An antibody Fv against a DUF465 domain-containing protein

An arginine, long and positively charged, stands among valine, isoleucine and leucine side chains on a helical surface of the target, a DUF465 domain-containing protein from Pannonibacter. The sequence used may be only one domain of it. The structures and binding effects described here, however believable, were computed and never measured.

Target: MHQKLVALRVRHAILDAKIEREARRPHTDTIRLTALKKLRLRLKEQITQVEREFFRKEPRGNGMVRA

Starting Fv: VH: QVQLQQSGAEVKKPGESLKISCKGSGYSFTDNAIGWVRQMPGKGLEWMGIILLRSNLKRYSPSFQGQVTISADKSISTAYMQWSSLKASDTAMYYCARITLAVSLSGGKPTVSFEEIWGQGTMVTVSS VL: DIQMTQSPSTLSASVGDRVTITCRASQSISNELAWYQQKPGKAPKLLIYQASNLQSGVPSRFSGSESGTEFTLTISSLQPDDFATYYCQQEYSFPFTFGQGTKLEIK

Folding the sequences together gives this model.
């Protein structure tokens, strides 16, 4: 499970960089930017789901808090 | 177009240090990751590790953790792999690959997959 | 680590043949599998991503499919340029492990 988080976080980091680059263009391609943001949301949901599954396997009270 | 240029072939003796390079051109270097793959003579491909260029985050495959060092110099768009003390078993071809994401808009549901652009390889030969 | 088991290790075939190479994952990897072609002395070339999507510039005779944890690369009509070694790679979980390879030889 931890190794799946690494794989997802690699994808998320690369996608963040692409979103930042697209957003900084003088004439942003809003269709592409919207598509990239939808993909980032899906990756974040996958990361959250895997994190929830990881925490189910650990005793409650490890102190992790989400923003 | 995007290209990765790797440093030239190396002939070394056991115990020597080595740093090989992988230089990107054409596109933003820091928006991507660089992966490293080993191929021993006559053998298959082995994933060694990855570096995320924007954050400098590194991850090594367990069998390579502690065996090599991955690094990058963003100012010259170059990633590196280093050995502090080479062994004969380090004889192999070493590839770098630029890892980015391909985005597909088909079907109204965007998808993403890894897209990899490979360097030409650096042959490292370690013999006494 | 997720183990990727390719079969066969070596495959002999003639021009025009339909060939199938199989890769099995040791656990579920969703559709996060790529197929590569490698010729001697050259870097691997991506053929298929996400199990079934053809990379730009790759001939349509190449196709990929999945069933559970089994993944298949098919070449519908083998051409002389297709004699090479083929690798699967899972991209689901780090490290992104490769299969051991399948050498496709001229019969």
């Amino acid at each position: 499970m931890h190794q799946k988080l690494v794989a997802l976080r690699v994808r998320h980091a690369i996608l963040d960089a692409k979103i930042e680059r697209e957003a900084r263009r003088p004439h942003t391609d809003t269709i592409r930017l919207t598509a990239l943001k939808k993909l980032r949301l899906r990756l974040k949901e996958q990361i959250t789901q895997v994190e929830r599954e990881f925490f189910r396997k650990e005793p409650r009270g490890n102190g992790m808090v989400r923003a | 177009q995007v290209q990765l240029q790797q440093s030239g072939a190396e002939v070394k003796k056991p115990g020597e240090s080595l740093k090989i390079s992988c230089k990107g051109s054409g596109y933003s270097f820091t928006d991507n990751a660089i992966g490293w793959v080993r191929q021993m003579p006559g053998k298959g491909l082995e994933w060694m590790g990855i570096i995320l260029l924007r954050s400098n985050l590194k991850r090594y495959s367990p069998s390579f953790q502690g065996q090599v060092t991955i690094s990058a110099d963003k100012s010259i768009s170059t990633a590196y792999m280093q050995w502090s003390s080479l062994k004969a078993s380090d004889t192999a071809m070493y590839y770098c690959a630029r890892i980015t994401l391909a985005v597909s808009l088909s079907g109204g549901k965007p998808t993403v997959s890894f897209e990899e652009i490979w360097g030409q390889g650096t042959m490292v030969t370690v013999s006494s | 680590d997720i183990q990727m088991t390719q079969s066969p290790s070596t495959l002999s075939a003639s021009v025009g043949d339909r060939v199938t190479i199989t890769c099995r994952a040791s656990q579920s990897i969703s559709n996060e599998l790529a197929w590569y072609q490698q010729k001697p002395g050259k870097a691997p070339k991506l053929l298929i991503y996400q199990a079934s999507n053809l990379q730009s510039g790759v001939p349509s005779r190449f196709s990929g499919s999945e069933s559970g944890t089994e993944f298949t690369l098919t070449i519908s009509s083998l051409q002389p340029d297709d004699f090479a070694t083929y690798y699967c790679q899972q991209e689901y979980s780090f490290p992104f492990t490769f299969g051991q390879g399948t050498k496709l030889e001229i019969k």

Numbering runs sequentially along each chain, and binder residues are marked VH or VL. Each mutant was compared with the parent sequence, meaning the best design up to that point. The starting Fv could not be placed on the target with confidence.

The first mutant combined VH Ile99Phe in CDR-H3 with VL Tyr92Arg in CDR-L3, and predicted affinity was about the same. Neither version had a reliable binding mode, so there were no contacts to interpret. Neither substitution was kept.

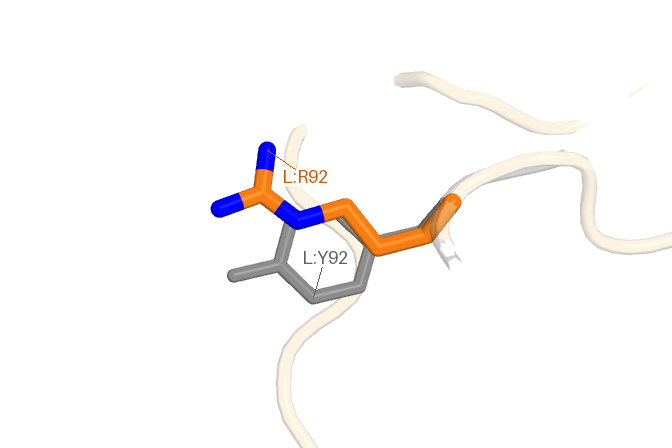
VL Tyr92Arg, with the parent laid onto the mutant's pose, shows the old side chain in gray and the new in orange; target residues, blue in these close-ups, are too distant to appear. These views use one predicted model apiece and draw its polar contacts as dashes; some don't hold up in repeat predictions, and the text doesn't count them.

With VH Leu57Phe in CDR-H2 and VH Glu115Ser in CDR-H3, predicted affinity rose sharply. The Fv now took up a defined position, with VH Phe57 grazing target Val6 and VH Ser115 making no lasting contact. An aromatic ring suits an exposed valine, but so light a touch hardly explained the gain, and either substitution could have contributed. This became the parent sequence.

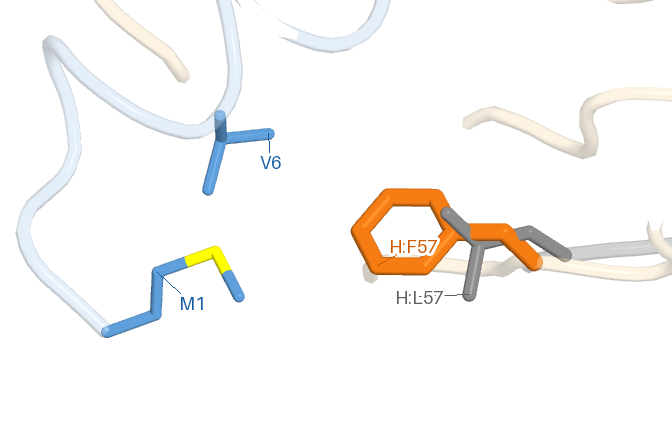
VH Leu57Phe is shown with target Met1 and Val6.

VH Phe57Ser gave a far poorer predicted binder. Replacing the ring beside target Val6 with a small polar group left the complex without a dependable pose, although VH Ser115 was still present. The ring therefore seemed to matter more than its light contact suggested, and it stayed.

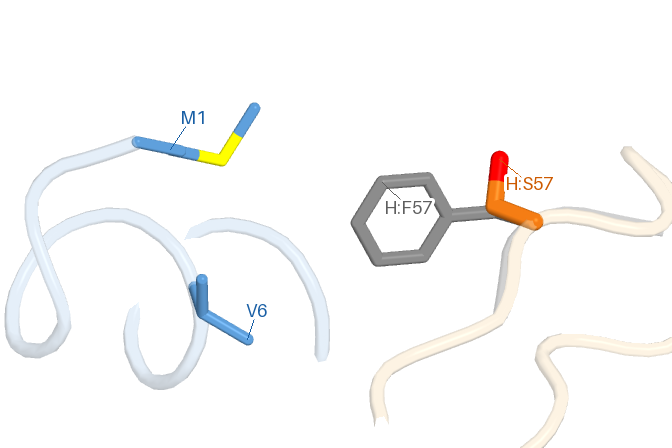
VH Phe57Ser, laid onto the parent's pose, is shown with target Met1 and Val6.

Together, VH Asp31Tyr, VH Phe114Ser and VL Phe94Leu were predicted to be very harmful. In CDR-H1, VH Asp31 had rested against target Ala17 and formed a salt bridge with Arg21. Tyrosine lay against Ala17, Glu20 and Arg21 and hydrogen-bonded to Arg24, but could not replace the charge pair, and the hydrogen bond from VH Ser28 to Arg21 also vanished. In CDR-L3, leucine kept the contact of VL Phe94 with target Val6 but lost its packing and backbone hydrogen bond with Gln3. VH position 114 had no stable contact either way. Both sets of losses were plausible causes, and the mutant was dropped.

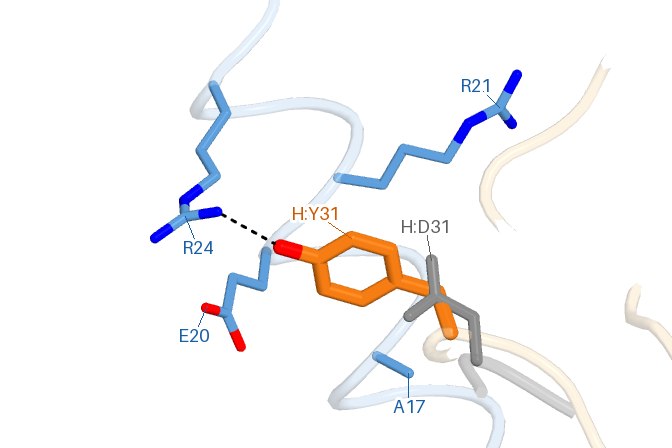
VH Asp31Tyr is shown with target Ala17, Glu20, Arg21 and Arg24.

Predicted affinity increased with VH Arg59Asn in CDR-H2. The arginine had leaned on target Val6, whereas the shorter, neutral amide hydrogen-bonded to Gln3. Nearby, VH Phe57 gained contact with target Val10 as VH Ile50 and Leu52 lost theirs. VH Ser28 also settled against target Arg21, and VL Tyr92 exchanged a backbone hydrogen bond to Lys4 for one from its side chain. The new polar pairing probably helped, as may the removal of a positive charge facing a basic target. VH Asn59 was carried forward.

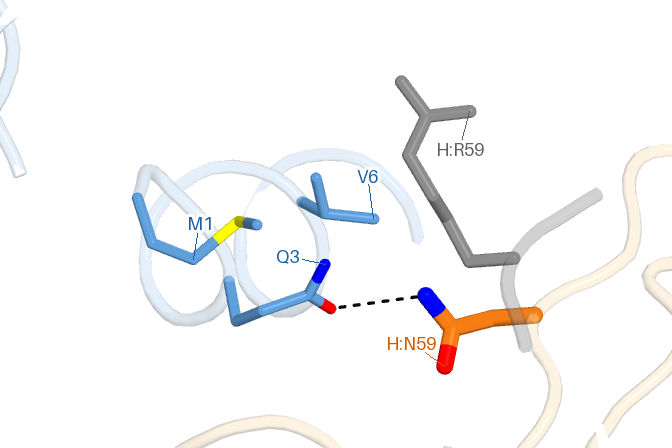
VH Arg59Asn is shown with target Met1, Gln3 and Val6.

VL Tyr92Gln was predicted to be harmless, though no improvement. Glutamine packed against target Lys4 as tyrosine had, but without the hydrogen bond, which suggested that this bond was worth little. The parent sequence was retained.

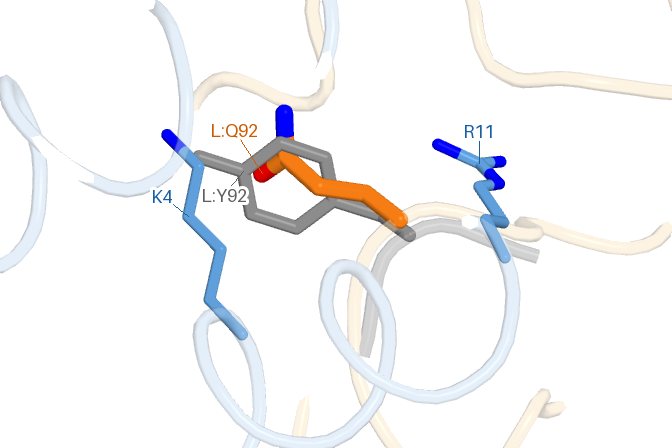
VL Tyr92Gln is shown with target Lys4 and Arg11.

The next mutant joined VL Tyr92Gln to VH Thr100Gly and VH Val103Gly in CDR-H3, and its predicted affinity was higher. VH Thr100 had hydrogen-bonded to target Lys18, while glycine only brushed Ile14 and Lys18. VH position 103 gave up its contact with target Leu39, and VH Leu101 left Leu15. In return, VH Leu105 reached target Arg32 and Leu36, and VH Asp31 packed against Lys18. VL Gln92 again lay on target Lys4. Since that substitution had been neutral alone, one or both glycines probably supplied the gain, perhaps by letting the loop bend into a better fit. All three entered the parent sequence.

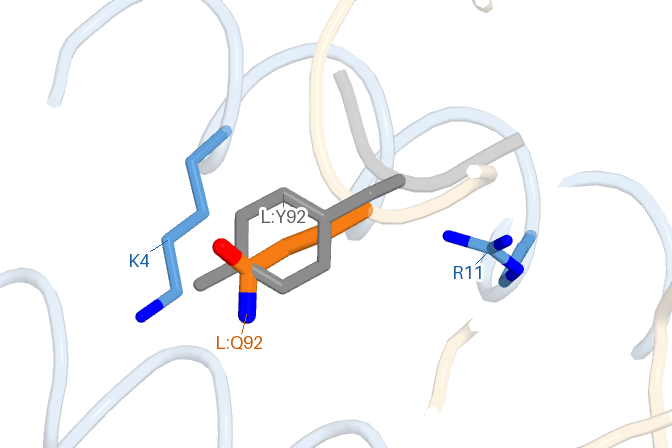
VL Tyr92Gln in the triple mutant is shown with target Lys4 and Arg11.

For VH Ala33Tyr in CDR-H1, predicted affinity fell steeply. The alanine had just reached target Ile14, and with tyrosine no trustworthy pose remained. A light contact need not mean spare room, and the ring was probably too large for this spot. Alanine was kept.

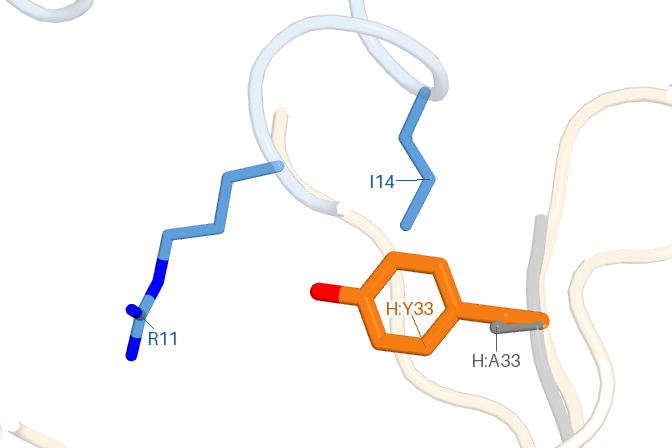
VH Ala33Tyr, laid onto the parent's pose, is shown with target Arg11 and Ile14.

VH Ile50Lys, at the start of CDR-H2, lowered predicted affinity greatly. Isoleucine had only skimmed target Val10, yet the lysine mutant could not be placed reliably. Burying a charge beside a hydrophobic patch costs hydration energy, which offered a likely explanation. The parent sequence stood.

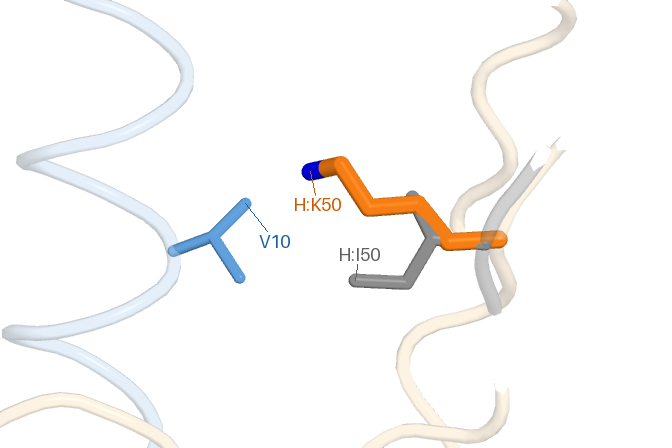
VH Ile50Lys, laid onto the parent's pose, is shown with target Val10.

Introducing VH Asp31Lys, VH Arg54Lys and VH Thr111Lys at once made a much poorer predicted binder. The parent had complementary salt bridges, VH Asp31 to target Arg21 and VH Arg54, in CDR-H2, to target Glu20. The mutant adopted a different pose in which neither replacement held a contact. VH position 111, in CDR-H3, went from grazing target Leu39 to grazing Arg21. Charge reversal opposite Arg21 was a reasonable suspect, but was not tested alone. None of the lysines was kept.

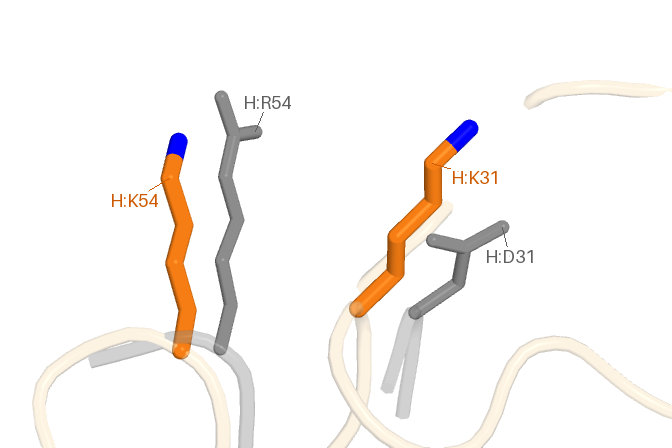
VH Asp31Lys and Arg54Lys are shown with the parent laid onto the mutant's pose, with no target residue near enough to draw.

Predicted affinity was much lower with VH Asp31Gly, VH Arg54Tyr and VL Phe94Leu. Glycine made a backbone hydrogen bond to target Lys18, and tyrosine packed on Ala17 and Glu20 and hydrogen-bonded to the latter, but both salt bridges were gone. VL Leu94 covered target Val6 and Ala7, no longer reaching Gln3 or Val10. VH Asn59 lost its bond to target Gln3, VH Leu52 moved from Ile14 to Val10, and VH Ala33 closed on Ile14. Neutral contacts apparently failed to make up for lost charge pairs and ring surface, though the blame could not be divided. The mutant was set aside.

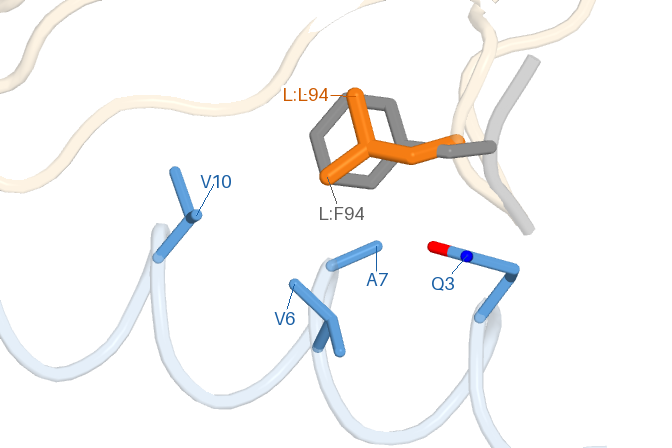
VL Phe94Leu is shown with target Gln3, Val6, Ala7 and Val10.

VL Ser93Thr in CDR-L3 left predicted affinity essentially unchanged. Serine had packed against target Gln3 and Lys4, while threonine hydrogen-bonded to their backbone and packed only on Lys4. Either small hydroxyl side chain seemed adequate, and serine remained.

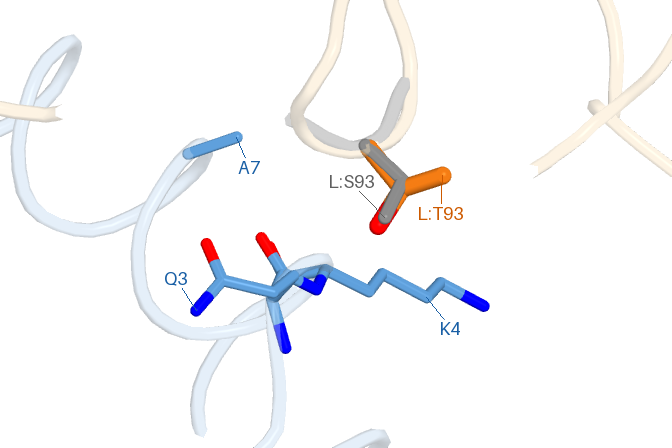
VL Ser93Thr is shown with target Gln3, Lys4 and Ala7.

The combination of VH Ser28Met, VH Ile50Val and VH Phe57Tyr was predicted to be harmless, with no clear benefit. Methionine in CDR-H1 still lay against target Arg21 but lacked the serine's hydrogen bond, and VH Asp31 lost its packing on Lys18. Valine gave up the faint contact with target Val10 while staying nonpolar. Tyrosine covered Val6 and Val10 just as phenylalanine had, consistent with the ring being the useful feature. The parent sequence was unchanged.

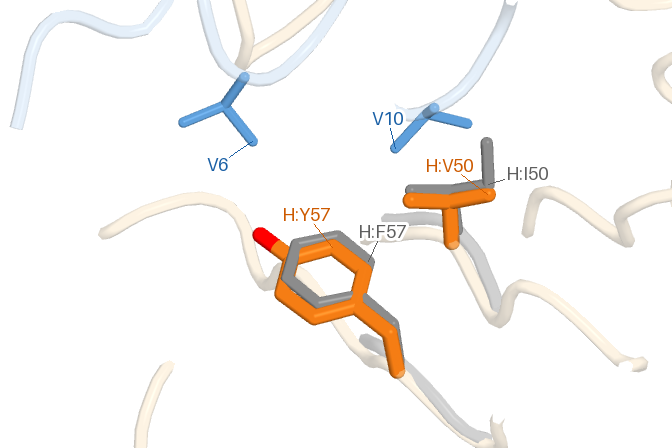
VH Phe57Tyr and Ile50Val are shown with target Val6 and Val10.

With VL Phe94Ala, predicted affinity decreased. The ring had spanned target Gln3, Val6, Ala7 and Val10, whereas alanine reached only Gln3 and Val6, adding a backbone hydrogen bond to Gln3. VH Ile50, Leu52 and Asn59 picked up packing on target Val10, Ala13 and Val6 respectively, while VH Leu52 left Ile14 and VH Asp31 left Lys18. This rearrangement apparently could not replace the broad hydrophobic cover, so phenylalanine stayed.

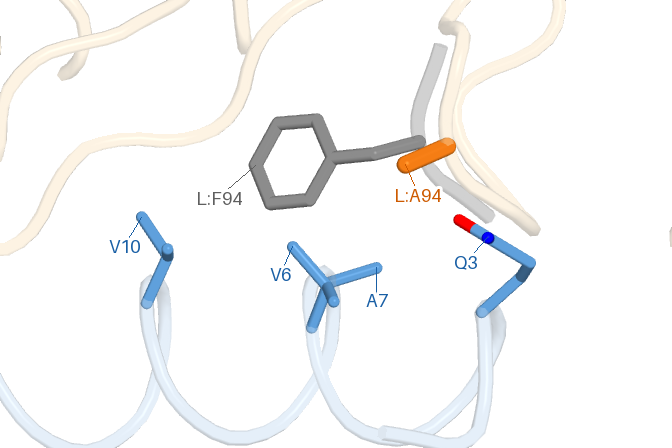
VL Phe94Ala is shown with target Gln3, Val6, Ala7 and Val10.

The reversion VL Gln92Tyr left predicted affinity level. Both side chains packed against target Lys4, supporting the inference that the earlier gain had come from the CDR-H3 changes. Glutamine was retained.

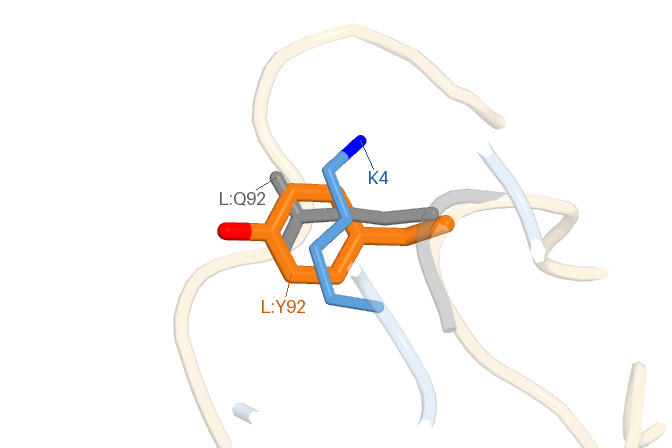
VL Gln92Tyr is shown with target Lys4.

The best design overall carried VH Leu57Phe, Arg59Asn, Thr100Gly, Val103Gly and Glu115Ser, together with VL Tyr92Gln. It had a confidently modelled interface and far higher predicted affinity than the starting Fv.

Final Fv: VH: QVQLQQSGAEVKKPGESLKISCKGSGYSFTDNAIGWVRQMPGKGLEWMGIILLRSNFKNYSPSFQGQVTISADKSISTAYMQWSSLKASDTAMYYCARIGLAGSLSGGKPTVSFSEIWGQGTMVTVSS VL: DIQMTQSPSTLSASVGDRVTITCRASQSISNELAWYQQKPGKAPKLLIYQASNLQSGVPSRFSGSESGTEFTLTISSLQPDDFATYYCQQEQSFPFTFGQGTKLEIK

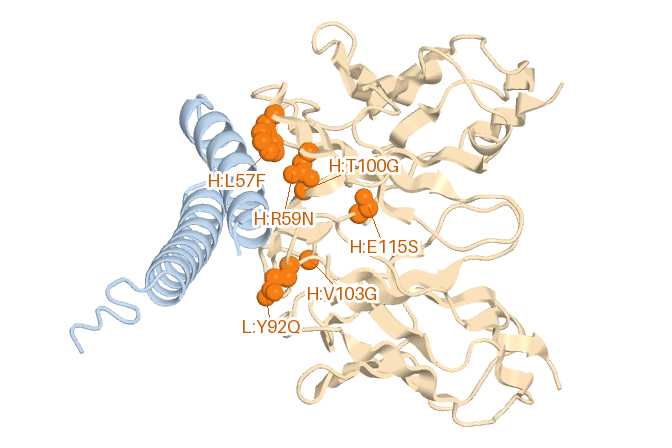
The final complex is shown with the target in pale blue, the binder in pale orange and the side chains that differ from the start as orange spheres.

The predictions favored aromatic cover for the target's hydrophobic patch, with phenylalanine or tyrosine at VH 57 over Val6 and Val10, and phenylalanine at VL 94 over Val6, Ala7 and Val10. Around it, they favored a short amide at VH 59 for target Gln3 and, on evidence from combined substitutions, aspartate at VH 31 for Arg21 and arginine at VH 54 for Glu20. Target Arg11, the arginine amid the nonpolar residues, formed salt bridges with VL Glu32 and Glu91 and lay against VH Val112, although these partners were never varied. The glycine pair at VH 100 and 103 was favored too, with VH Leu105 reaching target Arg32, Ala35 and Leu36. VL 92 accepted glutamine or tyrosine, and VL 93 serine or threonine.

The predictions argued against shrinking the rings at VH 57 or VL 94, adding bulk at VH 33, placing a charge at the nonpolar VH 50, or giving up the salt bridges to target Glu20 and Arg21.